# Interface mutations in a nanobody designed against a ribosome-associated protein

Target, a ribosome-associated protein or one domain of it: MSIGDDMIRLGQFLKLADVVEAGSAVKEVLASGTVRVNGEVETRRGRQLRPGDEVTLPGEQLRVG

Starting nanobody: QVQLVESGGGLVQAGGSLRLSCTASGRLPSDTFMAWFRQAPGKERDRVSAITPLGGITWYHDSVKGRFTISRDNAKNTVYLQMNSLKPEDTAVYYCAAFRFDDDDLSEIFLYWGQGTQVTVSS

The predicted pose of the binder on its target:
């Protein structure tokens, strides 16, 4: 296991960072292909994030941690 | 029933520091996120900071980033908010909250809220 079991999933992170207003919007935003994790398109809301990961969307650049 | 009890609030001059504590009176579920919120008069309650169940990942509102630090000590059932370089705009009632995410729709499910502690920053 990685250092600590302490993970946040991509969908949770987007909601916590207030870049989507509702949980139902998370699925749509991810399906659009505009969200990248460390430069790669990510469509899974369950993608586990770690400190230092970078999440990008149009107009947003977010770092985990 | 678990109760969250905040302490550490008070009156402080601008530029000063305070450390808030929030202690749970019983066991929290192991997947529990902790957060600090604040509510100034006439405003909505806003998220200030949040921390993952084991304390390894944190989130901060842009207005406090670089000045506030959230941490938790799970052995003591306590979450902290270190507030540095305080500004009059930080004046609010600060609330501790325990929450989890719904597995399906990712809504935040707030399990417990503290009673709030007043922070007043004078210019």
């Amino acid at each position: 296991m990685s250092i600590g079991d302490d993970m946040i999933r991509l969908g949770q992170f987007l909601k916590l960072a207030d870049v989507v207003e509702a949980g139902s919007a998370v699925k749509e935003v991810l399906a659009s292909g505009t969200v990248r994790v460390n430069g790669e398109v990510e469509t899974r809301r369950g993608r586990q994030l770690r400190p230092g990961d970078e999440v990008t969307l149009p107009g947003e650049q977010l770092r985990v941690g | 029933q678990v109760q969250l009890v905040e302490s550490g609030g008070g009156l402080v001059q601008a530029g000063g520091s305070l450390r808030l504590s929030c202690t749970a009176s019983g066991r929290l579920p192991s997947d529990t996120f902790m957060a600090w919120f604040r509510q100034a008069p006439g405003k909505e309650r806003d998220r200030v900071s949040a921390i993952t169940p084991l304390g390894g990942i944190t989130w901060y509102h842009d207005s406090v980033k670089g000045r506030f630090t959230i941490s938790r000590d799970n052995a003591k059932n306590t979450v902290y908010l270190q507030m540095n370089s305080l500004k009059p705009e930080d004046t609010a009632v600060y609330y501790c909250a325990a929450f989890r995410f719904d597995d399906d729709d990712l809504s935040e499910i707030f399990l417990y809220w503290g009673q709030g502690t007043q922070v007043t920053v004078s210019s």

All structures and binding effects described here were computed, and none was measured. Residues were numbered sequentially along each chain, without an antibody numbering scheme.

In the starting model, nanobody CDR2 hydrogen-bonded to target Asp6 and the backbone of the terminal Gly65, and covered the nonpolar target residues Met7, Ile8, Leu16, Ala17, Pro51 and Val64. CDR3 lay against target Gly11, Gln12 and Val26 and reached the basic Arg9, Lys15 and Arg45. Every mutant was made from, and compared with, the best nanobody up to that point, termed the parent.

## CDR3 at the basic patch

Leu106Asp was predicted to bind much more tightly than the starting design. The leucine had rested against target Gly11 and Val26, whereas the aspartate contacted Gly11, Gln12 and Arg45 and formed a salt bridge with the arginine. This charge pairing probably outweighed the loss of both the Val26 contact and a salt bridge between binder Glu108 and target Lys15. The mutant became the parent.

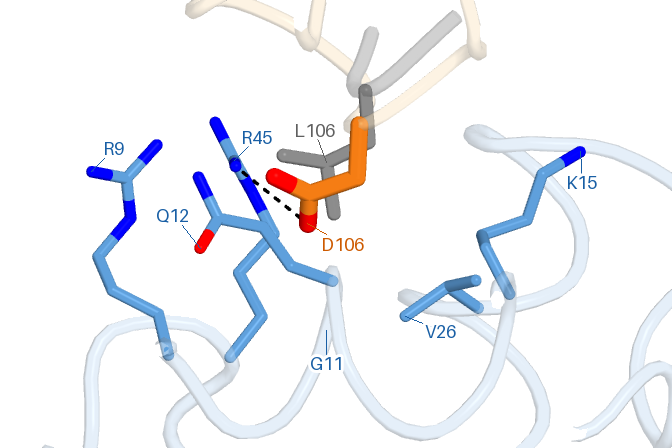
Leu106Asp with target Arg9, Gly11, Gln12, Lys15, Val26 and Arg45, showing the old side chain in gray, the new one in orange and target residues in blue. Throughout, dashed lines are the polar contacts of just the one model drawn; the discussion ignores those that don't recur across predictions.

## CDR2 and the surface around target Gln12

Pro53Leu was predicted to be harmful. The proline had only grazed target Asp6, and the leucine found no stable contact, although binder Thr52 gained packing against Asp6. The contacts did not explain the result; the proline ring may have helped to shape CDR2.

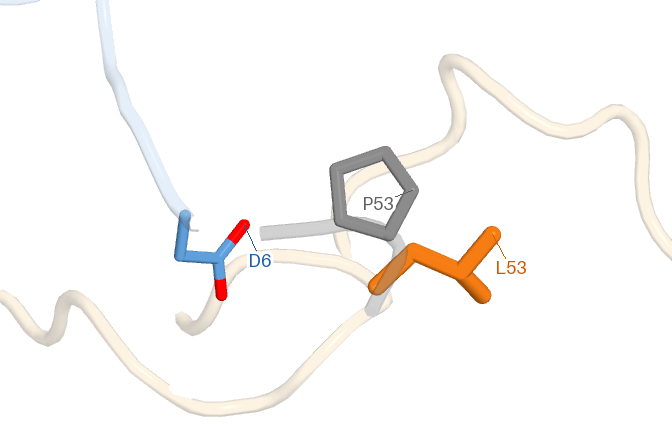
Pro53Leu with target Asp6.

Phe33Met, in CDR1, left predicted binding about the same and was not retained. Marginal contacts with target Met7, Ile8 and Gln12 gave way to an equally marginal one with Leu16. Binder Thr52 and Phe101 gained packing against target Asp6 and Ile8, respectively, while binder Thr58 lost its side-chain hydrogen bond to Gly65.

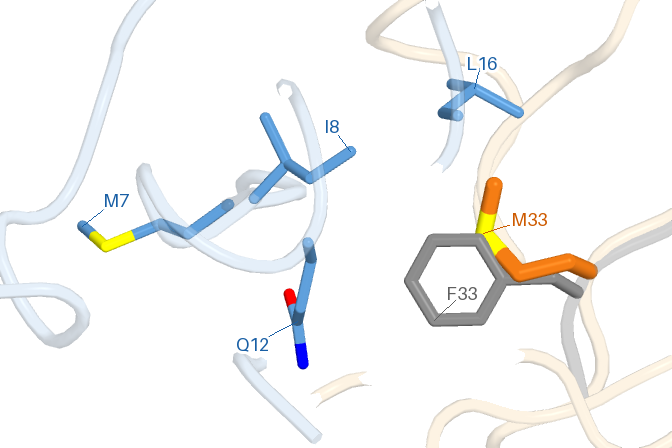
Phe33Met with target Met7, Ile8, Gln12 and Leu16.

The CDR3 mutant Phe101Ile was a far poorer predicted binder. Both side chains lay against target Gln12, but binder Asp106 lost its own contact with that residue. New packing of binder Ile57 against target Val64, and of binder Glu108 against target Lys15, did not compensate. A flat aromatic ring may fit the glutamine better than a branched aliphatic group does.

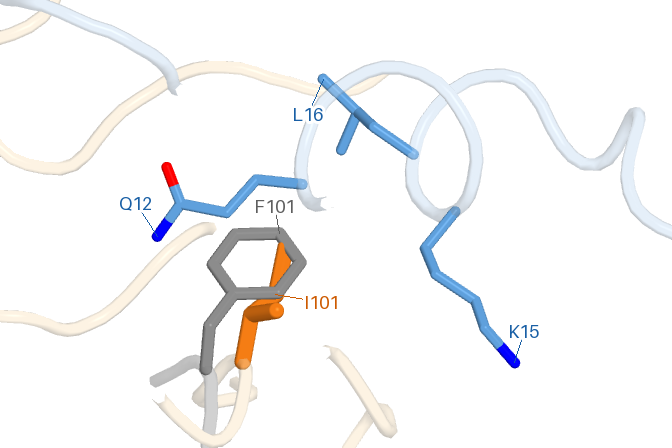
Phe101Ile with target Gln12, Lys15 and Leu16.

Thr58Asp was predicted to be harmless but offered no gain, so the parent was kept. The backbone-to-backbone hydrogen bond with target Gly65 survived, the bond from the threonine hydroxyl disappeared, and binder Thr52 settled against target Asp6. The hydroxyl therefore appeared dispensable.

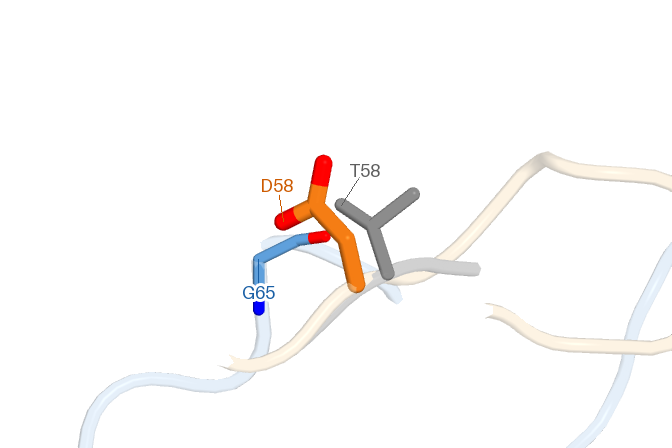
Thr58Asp with target Gly65.

Thr52Val + Gly56Gln + Ser107Gly made little difference to predicted binding and was not carried forward. Hydrogen bonds to target Asp6 were lost from binder positions 52, 54, 55 and 56, leaving Val52 and Gln56 with only glancing contacts. Position 107 stayed at the fringe of target Lys15, and binder Ile57 gained contact with target Val64. Either the Asp6 network contributed little, as can happen when water competes for polar groups, or other changes offset its loss.

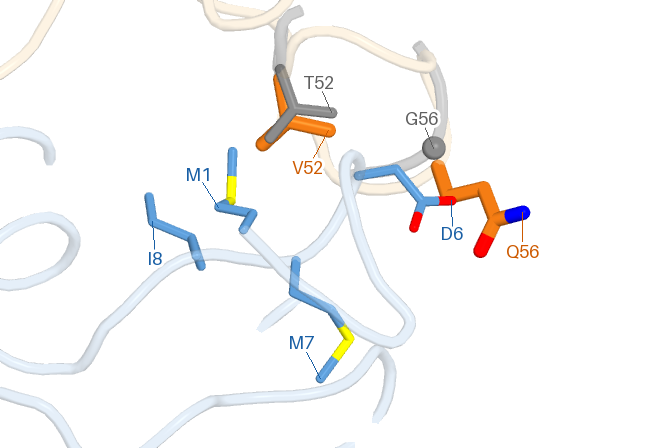
Gly56Gln and Thr52Val with target Met1, Asp6, Met7 and Ile8.

## The acidic stretch of CDR3

Asp103Glu + Asp105Thr + Asp106Leu was predicted to bind much more weakly. Glu103 kept the negative charge but lost the salt bridge to target Arg9 and the backbone hydrogen bond to Arg45, while Thr105 merely skimmed target Gly23 and Ser24. Leu106 contacted target Gly11, Val26 and Arg45 but could not pair with the arginine's charge. Losing both arginine salt bridges was a plausible cause, and the return of the bridge from binder Glu108 to target Lys15 did not make up for it.

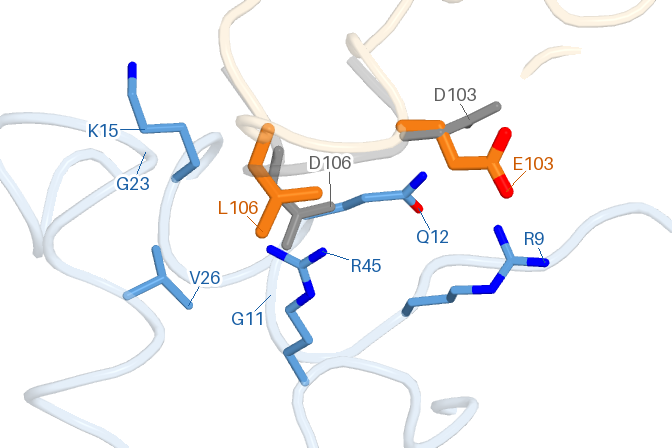
Asp106Leu and Asp103Glu with target residues including Arg9, Gly11, Val26 and Arg45.

Asp105Tyr gave a poorer predicted binder. A faint contact with target Arg45 was exchanged for a faint one with Lys15, which did little to explain the outcome. The bulky ring, or the removal of negative charge beside basic residues, may have been unfavorable.

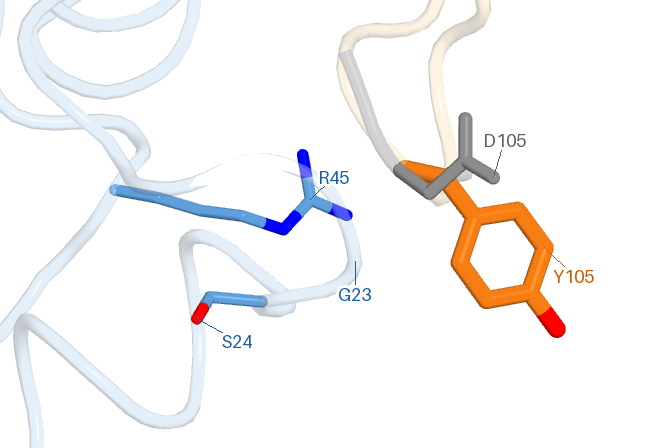
Asp105Tyr with target Gly23, Ser24 and Arg45.

## The target helix from Gly11 to Ala17 and its flanks

Phe33Val + Ala50Pro + Phe101Tyr was predicted to be very harmful. In the parent, Ala50 and Phe101 had lain against target Leu16 and Gln12, respectively, with Phe33 at the margin. The mutant could not be placed reliably on the target, so its contacts were unknown and no single mutation could be blamed.

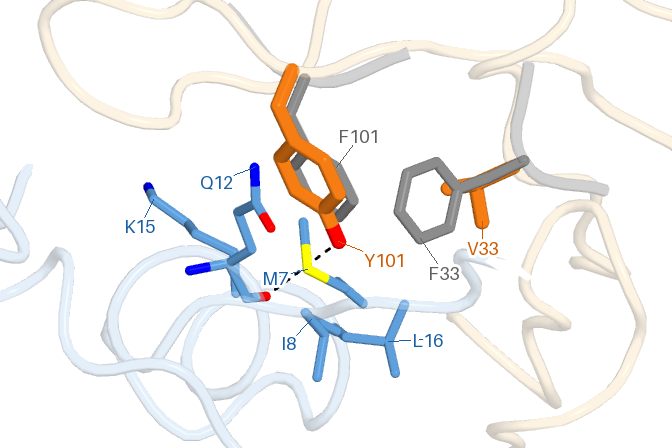
Phe101Tyr and Phe33Val with target Met7, Ile8, Gln12, Lys15 and Leu16.

Weaker binding was predicted for Ala50Val + Asp106Thr + Glu108Met. Val50 still touched target Leu16, and Met108 made fuller contact with Lys15 and Leu16, but Thr106 exchanged the aspartate's packing and Arg45 salt bridge for a backbone hydrogen bond to Lys15. Among other shifts, binder Asp105 paired with target Arg9 and binder Trp59 left target Ala17. The result was consistent with a preference for Asp106, although that mutation was not isolated.

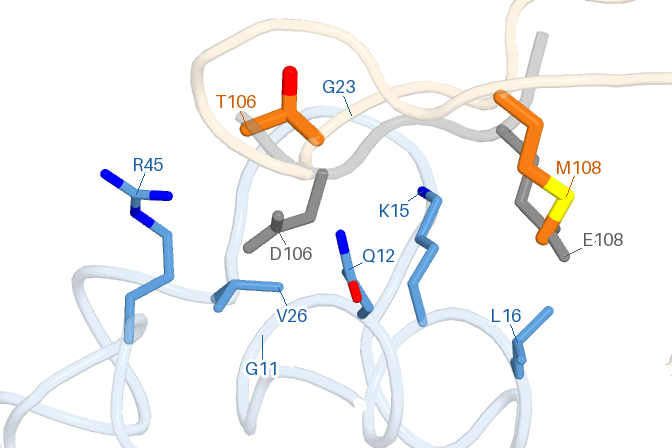
Asp106Thr and Glu108Met with target residues including Gln12, Lys15, Leu16 and Arg45.

Pro53Leu + Gly55Asn + Asp106Trp was a much poorer predicted binder. No dependable model of the complex emerged. The mutations removed the carboxylate paired with target Arg45, replaced a glycine whose backbone had bonded to target Asp6, and repeated the unfavorable Pro53Leu, but their shares could not be separated.

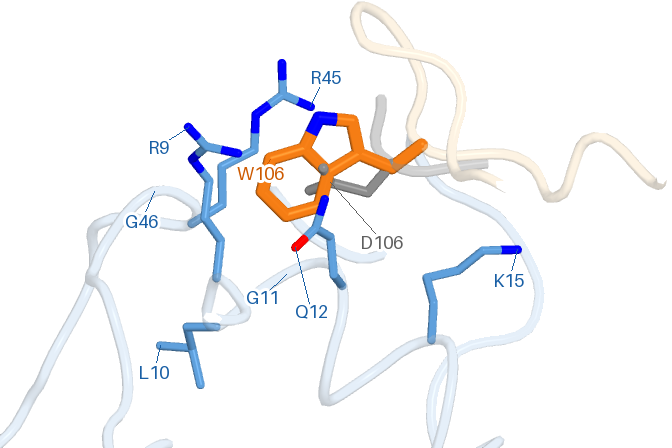
Asp106Trp from the triple mutant, with target residues including Arg9, Gly11, Gln12 and Arg45.

Phe101Thr was predicted to bind more weakly. The threonine kept contact with target Gln12 and added a hydrogen bond to it, while the binder's framework residue Arg47 lost its packing against target Leu16. As with isoleucine, touching Gln12 was not sufficient, which again suggested a role for the size and shape of the phenyl ring.

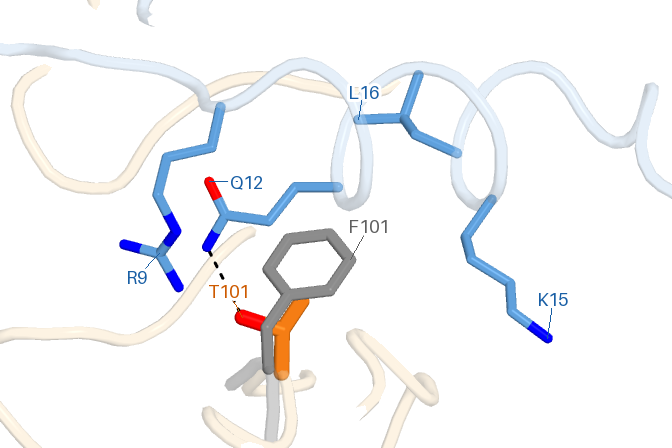
Phe101Thr with target Arg9, Gln12, Lys15 and Leu16.

For Ala50Gly, the predicted effect was harmful. The alanine methyl group had rested on target Leu16, and glycine made no lasting contact. Loss of this small hydrophobic contact was the simplest explanation, perhaps together with greater backbone flexibility.

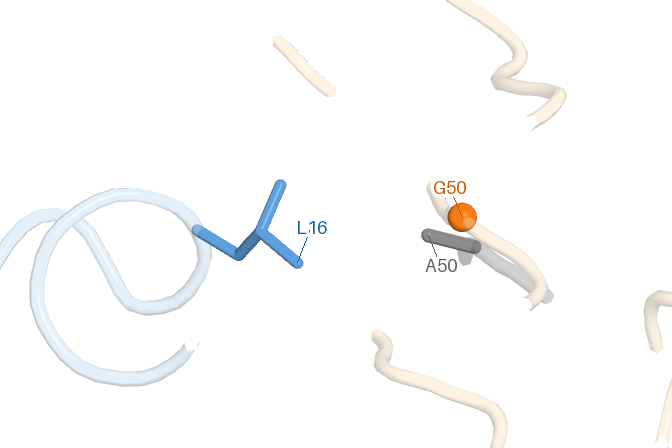
Ala50Gly with target Leu16.

Leu54Val + Thr58Ser + Phe101Ile was predicted to bind far more weakly. Val54 still touched target Asp6 but lost the backbone hydrogen bond to it and the contact with Asp5, and Ser58 no longer hydrogen-bonded to target Gly65. Binder Arg47 and Asp106 lost packing against Leu16 and Gln12, respectively, although binder Phe33 gained contact with Leu16 and Ile57 with Asp6. Phe101Ile had carried a large predicted penalty alone and might account for much of this one.

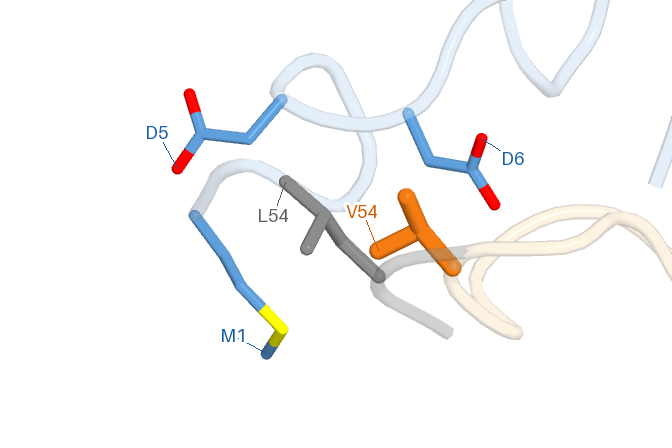
Leu54Val with target Met1, Asp5 and Asp6.

Phe33Trp was predicted to be neutral and was not adopted. The larger ring packed against target Ile8 and Leu16, where phenylalanine had made only light contacts. However, binder Ala50 lost Leu16 and binder Thr58 lost its side-chain bond to target Gly65, suggesting that contact had been redistributed without net benefit.

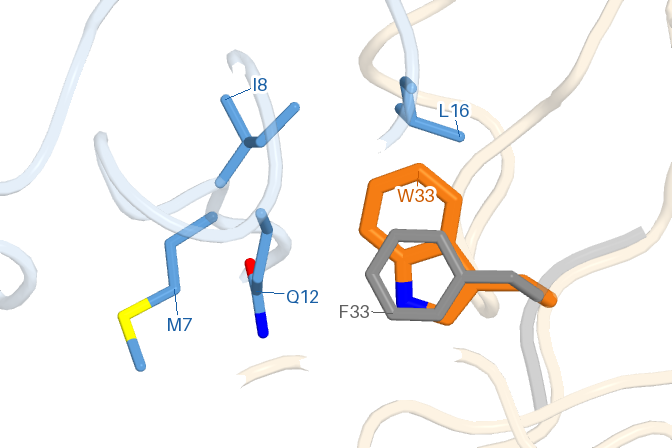
Phe33Trp with target Met7, Ile8, Gln12 and Leu16.

## The target's termini and the loop around Arg45

Gly56Pro + Ile57Leu + Ser107Glu yielded a poorer predicted binder. Pro56, which has no amide hydrogen, touched target Asp6 without the glycine's backbone hydrogen bond, while Leu57 preserved contacts with target Met7, Ile8 and Pro51. Glu107 bonded to the backbone of target Gly23 and binder Glu108 paired with Lys15, but binder Thr58 lost its side-chain bond to Gly65. Similar hydrogen-bond losses had been tolerated earlier, so the contacts offered no clear cause.

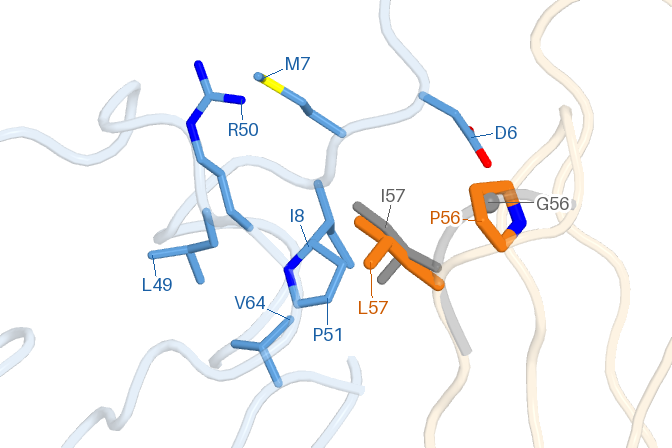
Ile57Leu and Gly56Pro with target residues including Asp6, Met7, Ile8 and Pro51.

Asp106Trp alone was predicted to be strongly harmful. The indole spread across target Arg9, Gly11, Gln12, Arg45 and Gly46, but the salt bridge to Arg45 was gone, as was the backbone hydrogen bond from binder Asp103 to that residue. Broader contact apparently could not replace charge complementarity here.

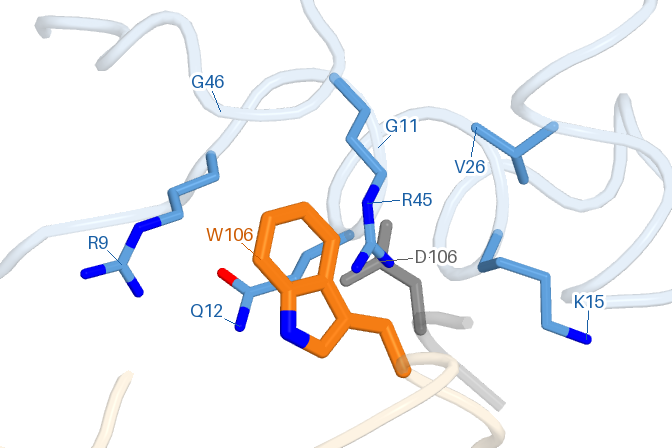
Asp106Trp with target residues including Arg9, Gly11, Gln12, Arg45 and Gly46.

Gly56Gln + Thr58Leu + Asp105Thr was predicted to bind more tightly and became the parent. Gln56 gave up the backbone bond to target Asp6 and lay against Pro51. Leu58 kept the backbone pairing with target Gly65 and added hydrophobic contact with Ile8, while Thr105 only brushed target Lys15 and Val26. Binder Ile57 shifted from Met7 and Ile8 to Gly65, binder Gly55 lost its bond to Asp6, and binder Thr52 and Pro53 gained packing against Asp6 and Met1, respectively. Repacking of CDR2 was a plausible source of the gain, but none of these mutations was tested alone.

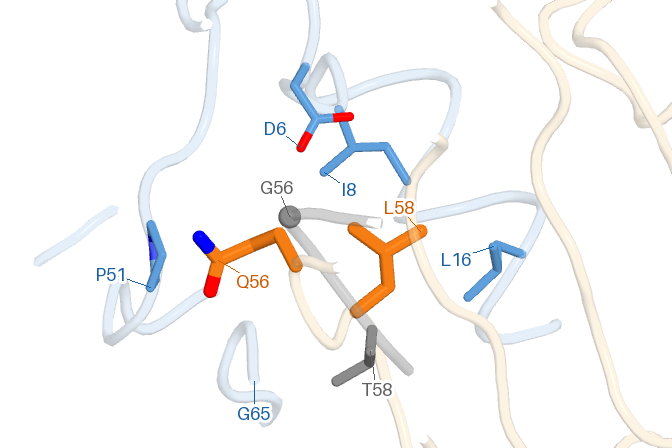
Thr58Leu and Gly56Gln with target Asp6, Ile8, Leu16, Pro51 and Gly65.

## The interface as a whole

The best design overall carried Gly56Gln + Thr58Leu + Asp105Thr + Leu106Asp. It was predicted to bind much more tightly than the starting nanobody, with moderate confidence in the modelled interface.

Final nanobody: QVQLVESGGGLVQAGGSLRLSCTASGRLPSDTFMAWFRQAPGKERDRVSAITPLGQILWYHDSVKGRFTISRDNAKNTVYLQMNSLKPEDTAVYYCAAFRFDDDTDSEIFLYWGQGTQVTVSS

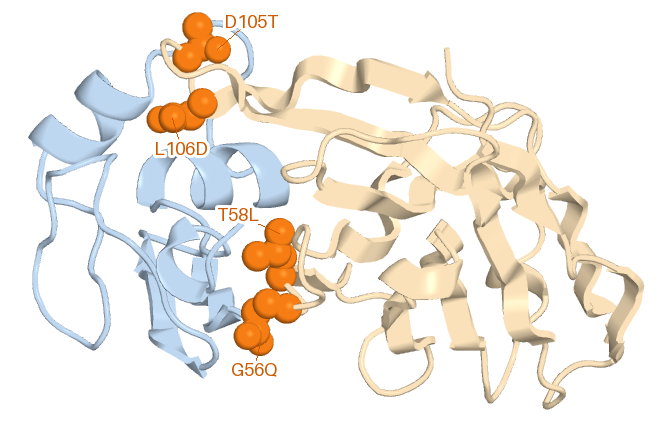
The final complex, with the target in pale blue, the binder in pale orange and side chains that differ from the start as orange spheres.

The predictions most clearly favored an aspartate at binder position 106, paired with target Arg45, and a phenylalanine at 101, against target Gln12 and Ile8. They also favored keeping the methyl group of binder Ala50 on target Leu16 and a proline at binder position 53. Binder Arg47 and Trp59 contacted the target helix but were never varied, and Asp103, bonded to target Arg45, was changed only in combination.

Near the target's termini, the models favored binder Gln56 and a hydrophobic Leu58, as a set with Thr105 in CDR3, with the backbone pairing to target Gly65 intact. Position 33 tolerated other large nonpolar residues, and the hydroxyl at 58 and several hydrogen bonds to target Asp6 appeared replaceable. The predictions argued against hydrophobic bulk at 106, isoleucine or threonine at 101, glycine at 50, leucine at 53 and tyrosine at 105.